# Antibody variants against a Bacillota DUF1934 domain-containing protein

Target, a DUF1934 domain-containing protein from Bacillota: MKTKIQLIDKISNQVIYEGKALIESDLSKEKLVFQDEERTYVWKVFEKGLIIETISEANVHLTLRQDHSTQGHIRTDFGQIDLQCRTTLYKIDKNYVEVVYELLQGKDSQNFHFILYKMNEEELHEIH

Starting antibody Fv, with heavy and light chains each numbered sequentially: VH: EVTLKESGPALVKPTQTLTLTCTFSGFSSKSRSLMAGWIRQPPGKALEWLANIIPINLKSYNPSLKNRLTISKDTSKNQVVLTMTNMDPVDTATYYCARDRGNWFKVWGQGTMVTVSS VL: DIQMTQSPSSLSASVGDRVTITCLASEDINKKLAWYQQKPGKAPKLLIYAADKLESGVPSRFSGSGSGTDYTLTISSLQPEDFATYYCQQIKTDPLTFGGGTKVEIK

A model of the two together, with the target as the first chain:
């Protein structure tokens, strides 16, 4: 099943993806698959958490669960970089996924804030 | 194979902002990942790591320079950009970009010499 | 920060000599270490990754060893093209840090 989505980076206030996504649902999760020129994105949306994967020359896997310290990694042909994930907000609704998280690598950290909207083509044209 | 080339000014005055561009070429047609680090080397001195950008726009900076550095990418131009503010004569160095493959810097640009003087 | 202490800072050697360069990390880096070769006016070239793995196209006279905090680059029989400066780099944690370099010169 394909649905139009919009992915917004709230830190920069930019739409970083707008287009169709393949959506697969079962009893426990909703899986969204979408692709740009750099990579394939896989979002596995669970009631209490989110798994973000990106697939390219470097494969990213993030497990995000609100108020938990979880693991992530970046894997290449040459090795793996381990990440610690700390999620401060995870909020889902019928057409909406919002996540705020921090990735830690050594002494550095970086914050992320994404909103994913699911919409039909008519709704997409009406949103500013 | 992927190749990298640095570009930017050869001469910068003290207090000015330096902008360096790393241009990638030789990508495969299916997928392009702009993962890069910046490393500098003052004349006759050791290498110093400045910054990395890796997938999902994850950025890391040398903490001694963090307040002066910004790394970004422009996917449409196959470029990674480093900005360094408030340049000083001690920042005179050759600046390299290198492709980051899990923190392993296999592919390096030729380097660009930046002189900071009045 | 992980400090990398590289020794010696310079050495003189003849073609055919066995050369050993050491790199000491201020804490356990679990073999997350690279060795680079740099010739004057050129960019560094990766020789060894993961402490002991030879990069493609690098001559077998180069080898890396070590674990924990102590690491060694060995050139078993020095060749004319090996006169260069060598750097170690830890990649375990940010900030990524290099050793001070070892200049290998003709005796």
């Amino acid at each position: 099943m394909k649905t139009k989505i919009q992915l917004i980076d709230k830190i920069s206030n930019q739409v970083i993806y707008e287009g169709k996504a393949l959506i697969e649902s079962d009893l426990s999760k909703e899986k969204l698959v979408f692709q740009d020129e750099e990579r394939t994105y896989v979002w596995k949306v669970f009631e209490k958490g989110l798994i973000i994967e990106t697939i390219s020359e470097a494969n990213v896997h993030l497990t995000l669960r609100q108020d938990h310290s979880t693991q992530g990694h970046i894997r290449t042909d040459f090795g793996q970089i381990d990440l610690q994930c700390r999620t401060t907000l995870y909020k889902i609704d019928k057409n909406y996924v919002e996540v705020v998280y921090e990735l830690l690598q050594g002494k550095d950290s970086q914050n992320f804030h994404f909103i994913l909207y699911k919409m039909n083509e008519e709704e997409l044209h009406e949103i500013h | 194979e992927v190749t990298l080339k640095e570009s930017g000014p050869a001469l910068v005055k003290p207090t000015q902002t330096l902008t360096l561009t790393c241009t990638f070429s030789g990508f495969s047609s299916k997928s392009r990942s702009l993962m890069a680090g910046w490393i500098r080397q003052p004349p006759g001195k050791a290498l110093e790591w400045l910054a990395n950008i890796i997938p999902i726009n994850l950025k890391s900076y040398n903490p001694s320079l963090k307040n002066r550095l910004t790394i970004s990418k422009d996917t449409s131009k196959n470029q990674v950009v480093l900005t360094m503010t408030n340049m000083d004569p001690v920042d005179t160095a050759t600046y390299y970009c290198a492709r980051d493959r899990g923190n392993w810097f296999k592919v390096w640009g030729q380097g660009t010499m930046v002189t900071v003087s009045s | 920060d992980i400090q990398m202490t590289q020794s010696p800072s310079s050495l003189s050697a003849s073609v055919g000599d066995r050369v050993t360069i050491t790199c000491l990390a201020s804490e356990d880096i679990n073999k997350k270490l690279a060795w680079y070769q740099q010739k004057p006016g050129k960019a560094p070239k990766l020789l060894i990754y993961a402490a002991d793995k030879l990069e493609s196209g690098v001559p077998s006279r180069f080898s890396g060893s070590g674990s924990g905090t102590d690491y060694t680059l060995t050139i078993s029989s020095l060749q004319p093209e090996d006169f260069a400066t060598y750097y170690c780099q830890q990649i375990k944690t940010d900030p990524l840090t290099f050793g001070g370099g070892t200049k290998v010169e003709i005796k």

All structures and binding effects described here are computed predictions rather than measurements.

## Light T93D

What does an acid do at position 93 of CDR-L3? Light T93D ranks about the same as the starting design, which remains the reference, the best design so far. Threonine only grazes target Gly106 and Lys107, and aspartate finds no lasting contact, so there seems little to lose.

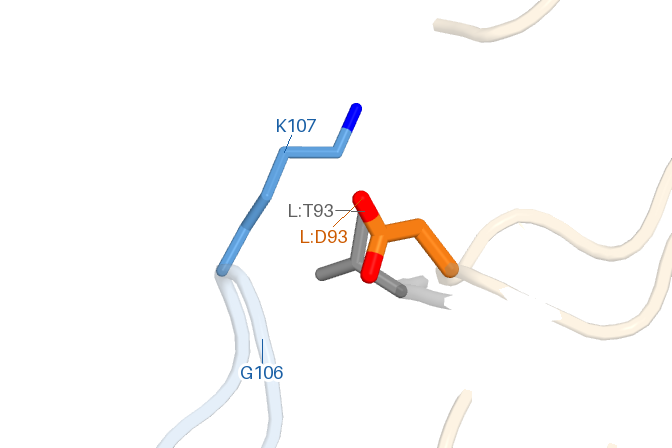
Light T93D near Gly106 and Lys107, with the old side chain gray, the new one orange and target residues blue. Only one of the repeated predictions is pictured each time, with dashes for its possible hydrogen bonds; the text goes by what most predictions agree on, which may be fewer bonds.

## Light D94P

How does proline fare in place of the neighboring aspartate? Light D94P is predicted to bind far better. Aspartate sits close to another negative charge, target Asp108, whereas proline rests against target Gln105. Elsewhere, heavy Pro55 reaches target Ile74, heavy Asn103 meets target Ile81, and heavy Arg101 forms a salt bridge with target Glu57.

Relief of charge repulsion probably helps, and proline may also steady the loop. This mutant becomes the reference.

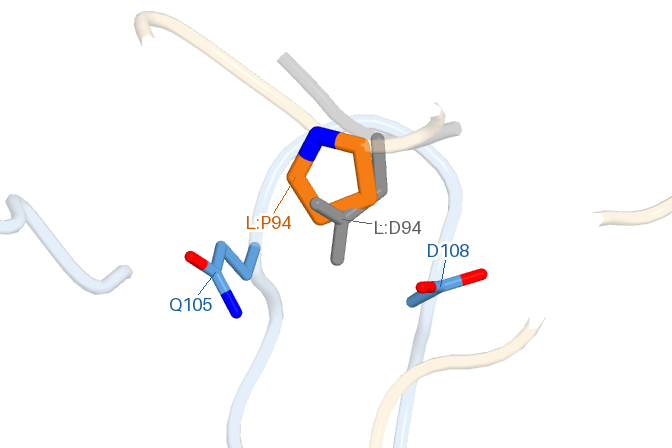
Light D94P with target Gln105 and Asp108.

## Heavy G102F

What happens when the glycine in CDR-H3 gains an aromatic ring? Heavy G102F ranks worse than the reference. Glycine only brushes target Thr76 and Ile81, while phenylalanine lies against target Ile74 to Thr76 and Gly79 to Ile81.

However, heavy Pro55 leaves target Ile74, and heavy Arg101 loses both its salt bridge to target Glu57 and its backbone hydrogen bond to target Thr76. Fitting the ring appears to displace other parts of the antibody, and glycine stays.

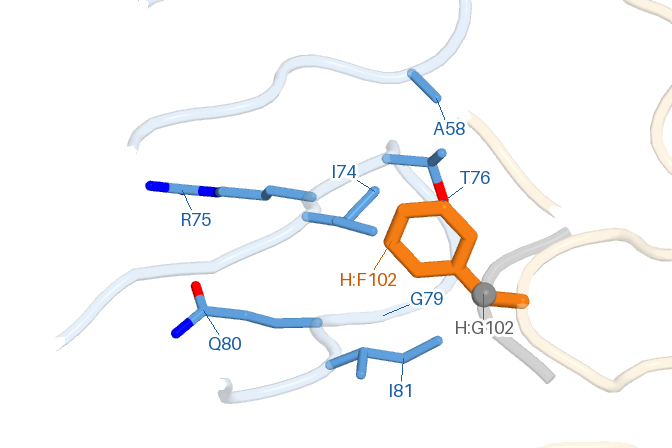
Heavy G102F with target residues including Ile74, Thr76 and Ile81.

## Heavy G102Q

Does a flexible, polar side chain suit the same position? Heavy G102Q is predicted to bind far worse and is dropped. Glutamine reaches well beyond glycine, hydrogen bonding to the target backbone at Ile74, Gly79 and Ile81. Yet the same heavy Pro55 and Arg101 contacts disappear as with phenylalanine, suggesting that the new bonds cannot repay the disturbance around them.

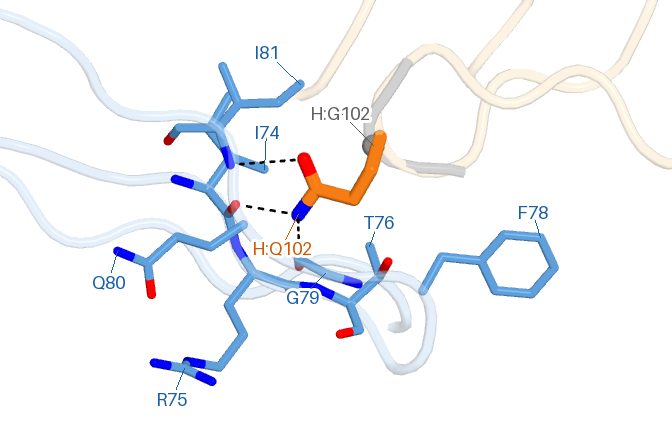
Heavy G102Q with target residues including Ile74, Gly79 and Ile81.

## Heavy G102K

What about a positive charge there? With heavy G102K, the design ranks far worse, so the reference keeps glycine. The mutant cannot be placed reliably on the target, which leaves no contacts to explain the result.

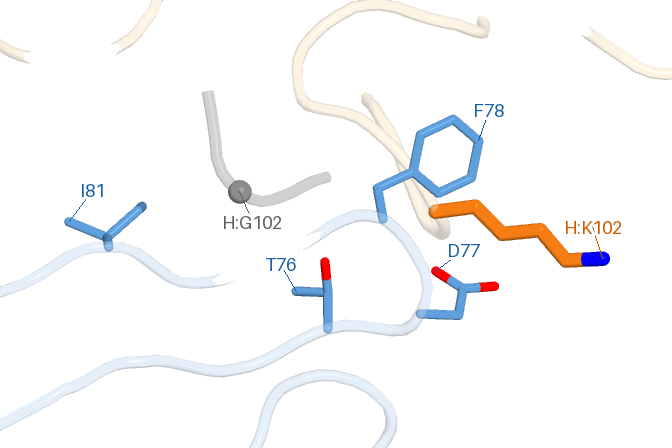
Heavy G102K laid onto the reference's pose, beside target Thr76, Asp77, Phe78 and Ile81.

## Heavy M35D + K106S

What comes of pairing an acid in CDR-H1 with a serine in CDR-H3? Heavy M35D + K106S is predicted to bind better. Heavy Met35 touches target Ala58, whereas aspartate forms a salt bridge with target Arg39, though it also lies near the negative target Glu38. At heavy position 106, lysine and serine both contact target Phe78.

Nearby, heavy Ser33 and Leu34 gain hydrogen bonds to target Glu57 and Glu38 respectively, and heavy Pro55 meets target Arg39. Heavy Arg101 gives up its salt bridge to target Glu57, and heavy Trp104 its hydrogen bond to the target Phe78 backbone. The new polar contacts may outweigh these losses, but neither swap can be credited alone. Both enter the reference.

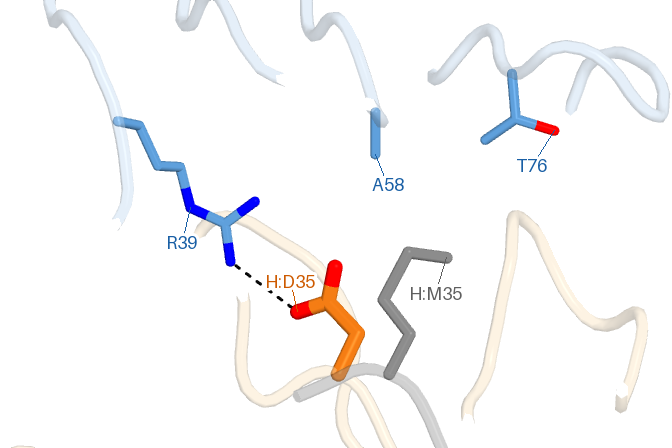
Heavy M35D with target Arg39, Ala58 and Thr76.

## Heavy I54N

Can an amide stand in for isoleucine at position 54 of CDR-H2? Heavy I54N ranks worse and is set aside. Both side chains touch target Ile74, but polar asparagine is probably a poorer partner for that hydrophobic strand residue. Heavy Asn103 also loses a hydrogen bond to target Gln105, although heavy Trp104 regains its bond to the target Phe78 backbone.

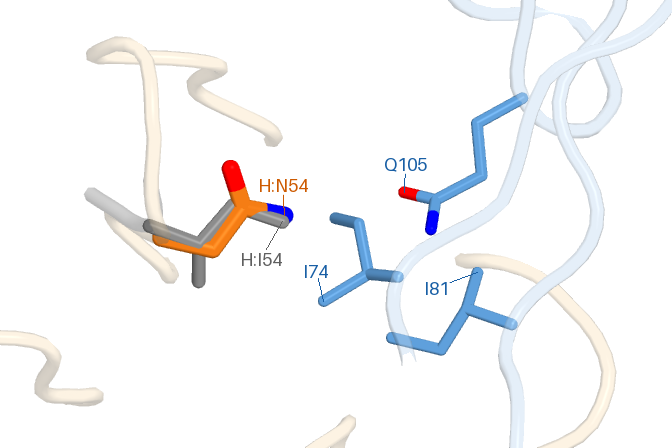
Heavy I54N with target Ile74, Ile81 and Gln105.

## Heavy I56M

How does methionine compare with isoleucine further along this loop? Heavy I56M leaves predicted binding about level, and the reference is unchanged. Both residues contact target Val60 and Leu62, with methionine trading target Leu103 for Ile52. One set of hydrophobic contacts seems to serve as well as the other.

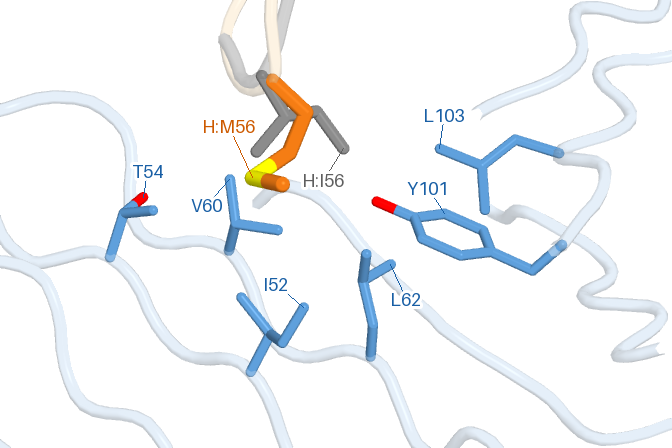
Heavy I56M with target residues including Ile52, Val60, Leu62 and Leu103.

## Heavy K59R + W104V

What if CDR-H2 takes an arginine while CDR-H3 exchanges tryptophan for valine? Heavy K59R + W104V ranks about the same, and neither swap is kept. Heavy position 59 retains its backbone hydrogen bond to target Gln110, and valine touches target Phe78 as tryptophan does.

Heavy Leu34 loses its bond to target Glu38. Heavy Asp35 loses its salt bridge to target Arg39 but also escapes the like charge of target Glu38, so these changes may partly cancel.

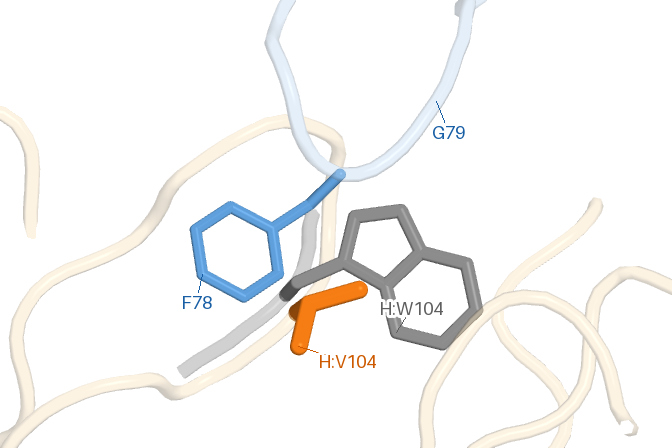
Heavy W104V with target Phe78 and Gly79.

## Heavy L58Q

Does glutamine suit position 58 of CDR-H2? The heavy L58Q mutant is predicted to bind worse. Leucine nestles against target Leu83, Gln110 and Phe112, while glutamine contacts target Leu103 and Phe112. An amide in these largely nonpolar surroundings probably sheds water without gaining hydrogen bonds in return. Leucine stays.

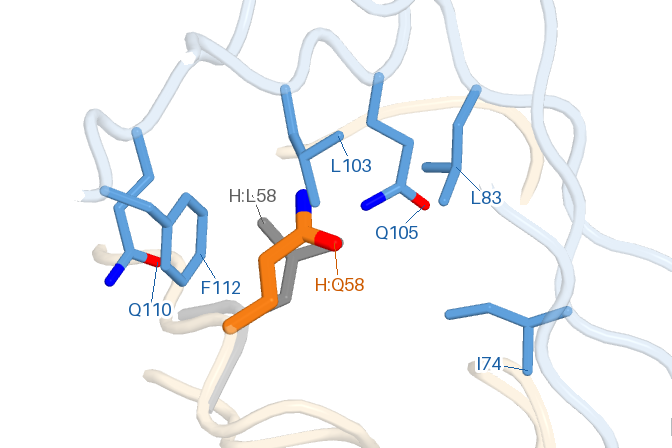
Heavy L58Q with target residues including Leu83, Leu103, Gln110 and Phe112.

## Light P94L

How does leucine compare with the proline now at light position 94? Light P94L ranks worse, so proline is retained. Both touch target Gln105 and Asp108, but the mutant loses the contact between light Glu55 and target Phe78. Since neither side chain is charged, proline seems to offer something beyond removing an acid, perhaps its compact shape or restricted backbone.

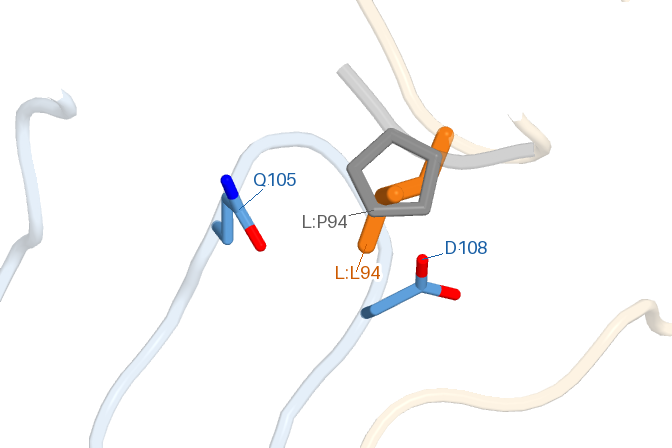
Light P94L with target Gln105 and Asp108.

## Heavy G102Y

How does the current reference respond to tyrosine in place of the CDR-H3 glycine? Predicted binding is far worse with heavy G102Y, and the swap is dropped. Where glycine skims target Thr76 and Ile81, tyrosine settles against Thr76 alone. Heavy Arg101 recovers its salt bridge to target Glu57, but heavy Ser33 loses its bond to that residue, and heavy Pro55 leaves target Ala58 and Ile74. Added bulk again appears to unsettle the other loops.

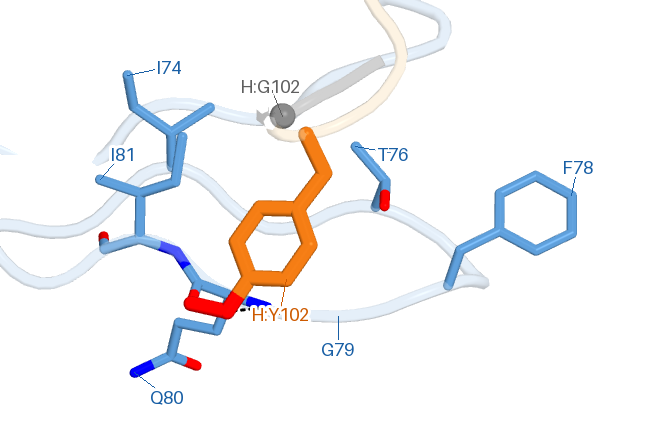
Heavy G102Y with target residues including Ile74, Thr76 and Ile81.

## Heavy P55Y + I56Y

What do two adjacent tyrosines do in CDR-H2? Heavy P55Y + I56Y ranks roughly level with the reference and is not carried forward. Heavy Pro55 contacts target Arg39, Ala58, Val60 and Ile74. Its replacement touches target Thr54, Val60, Leu62 and Leu103, with a hydrogen bond to target Tyr101 and a backbone bond to target Arg39.

Heavy position 56 shifts from target Val60, Leu62 and Leu103 to Ile16, Phe112 and Phe114, and bonds to target Asp9. Heavy Ser33 loses its bond to target Glu57, which heavy Ser31 now touches. The contacts do not explain why this wider reach brings no gain.

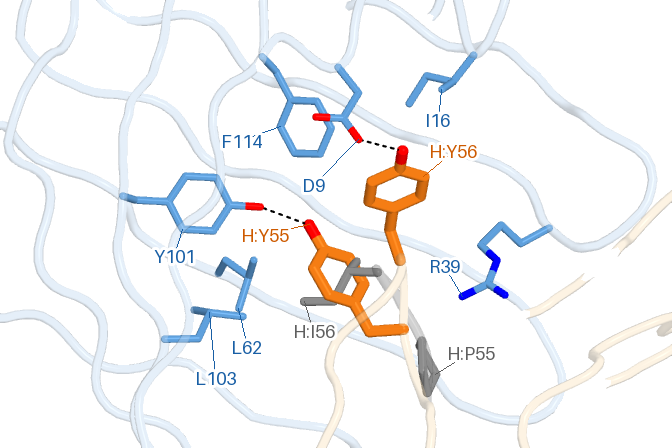
Heavy P55Y + I56Y with target residues including Asp9, Arg39, Tyr101 and Phe114.

## Heavy I54L

Does moving a side chain's branch point matter at position 54? Heavy I54L is predicted to bind better and becomes the reference. Leucine contacts target Ile74 just as isoleucine does, while heavy Ile56 loses touch with target Val60, so the contacts alone do not account for the gain. Leucine may fit more comfortably while keeping the hydrophobic character that asparagine lacks.

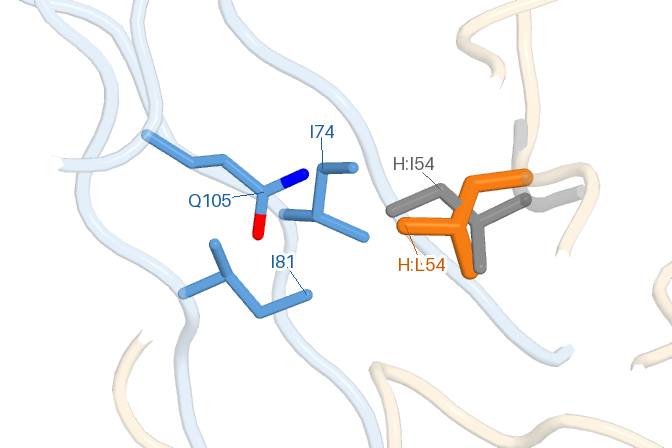
Heavy I54L with target Ile74, Ile81 and Gln105.

## Heavy N103I

What follows when the asparagine in CDR-H3 becomes hydrophobic? Heavy N103I ranks far worse, and asparagine stays. Isoleucine preserves the contact with target Ile81 but cannot make asparagine's hydrogen bond to target Gln105.

Heavy Ser60 also loses a hydrogen bond to target Asp108, and heavy Pro55 and Arg101 part from target Ala58 and Glu57 respectively, although heavy Ile56 regains target Val60. The asparagine's bond may help align the wider interface.

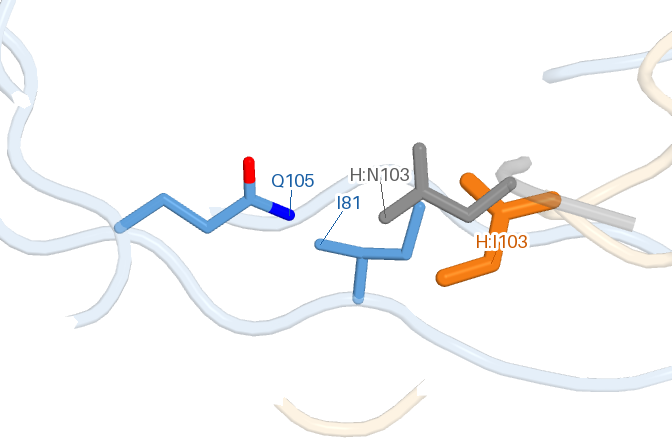
Heavy N103I with target Ile81 and Gln105.

## Light D94P with heavy M35D + I54L + K106S

The best design overall carries these swaps. It ranks far better than the start, and its interface is predicted with confidence.

Its sequence is: VH: EVTLKESGPALVKPTQTLTLTCTFSGFSSKSRSLDAGWIRQPPGKALEWLANILPINLKSYNPSLKNRLTISKDTSKNQVVLTMTNMDPVDTATYYCARDRGNWFSVWGQGTMVTVSS VL: DIQMTQSPSSLSASVGDRVTITCLASEDINKKLAWYQQKPGKAPKLLIYAADKLESGVPSRFSGSGSGTDYTLTISSLQPEDFATYYCQQIKTPPLTFGGGTKVEIK

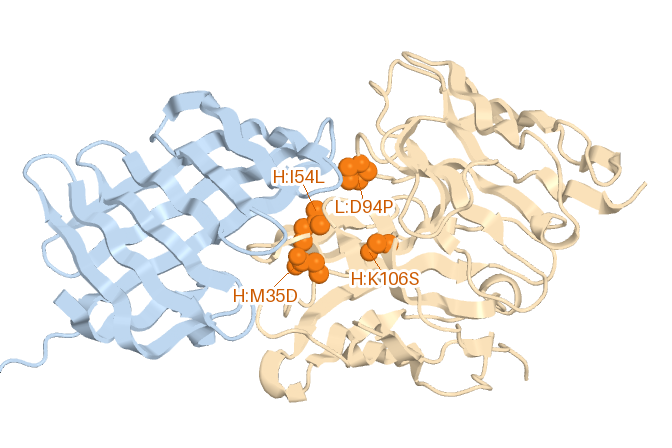
The final complex, with the target pale blue, the antibody pale orange and side chains that differ from the start as orange spheres.

The predictions favor a binder that covers the target's hydrophobic strand residues with CDR-H2: heavy Leu54 on target Ile74, and heavy Leu58 among target Leu83, Leu103 and Phe112. Heavy positions 55 and 56 are more tolerant, accepting a pair of tyrosines or methionine at 56. Target Phe78 is surrounded by heavy Arg101, Trp104 and Ser106 and light Leu46, Tyr49 and Glu55, though the tryptophan appears replaceable.

Around these contacts, the predictions favor heavy Asn103 bonding to target Gln105, proline at light position 94, and heavy Asp35 facing target Arg39 when paired with heavy Ser106. They argue against an acid at light position 94 beside target Asp108, amides at heavy positions 54 and 58, and isoleucine at heavy position 103. At heavy position 102 they prefer glycine to every larger residue tried, even those that touch more of the target.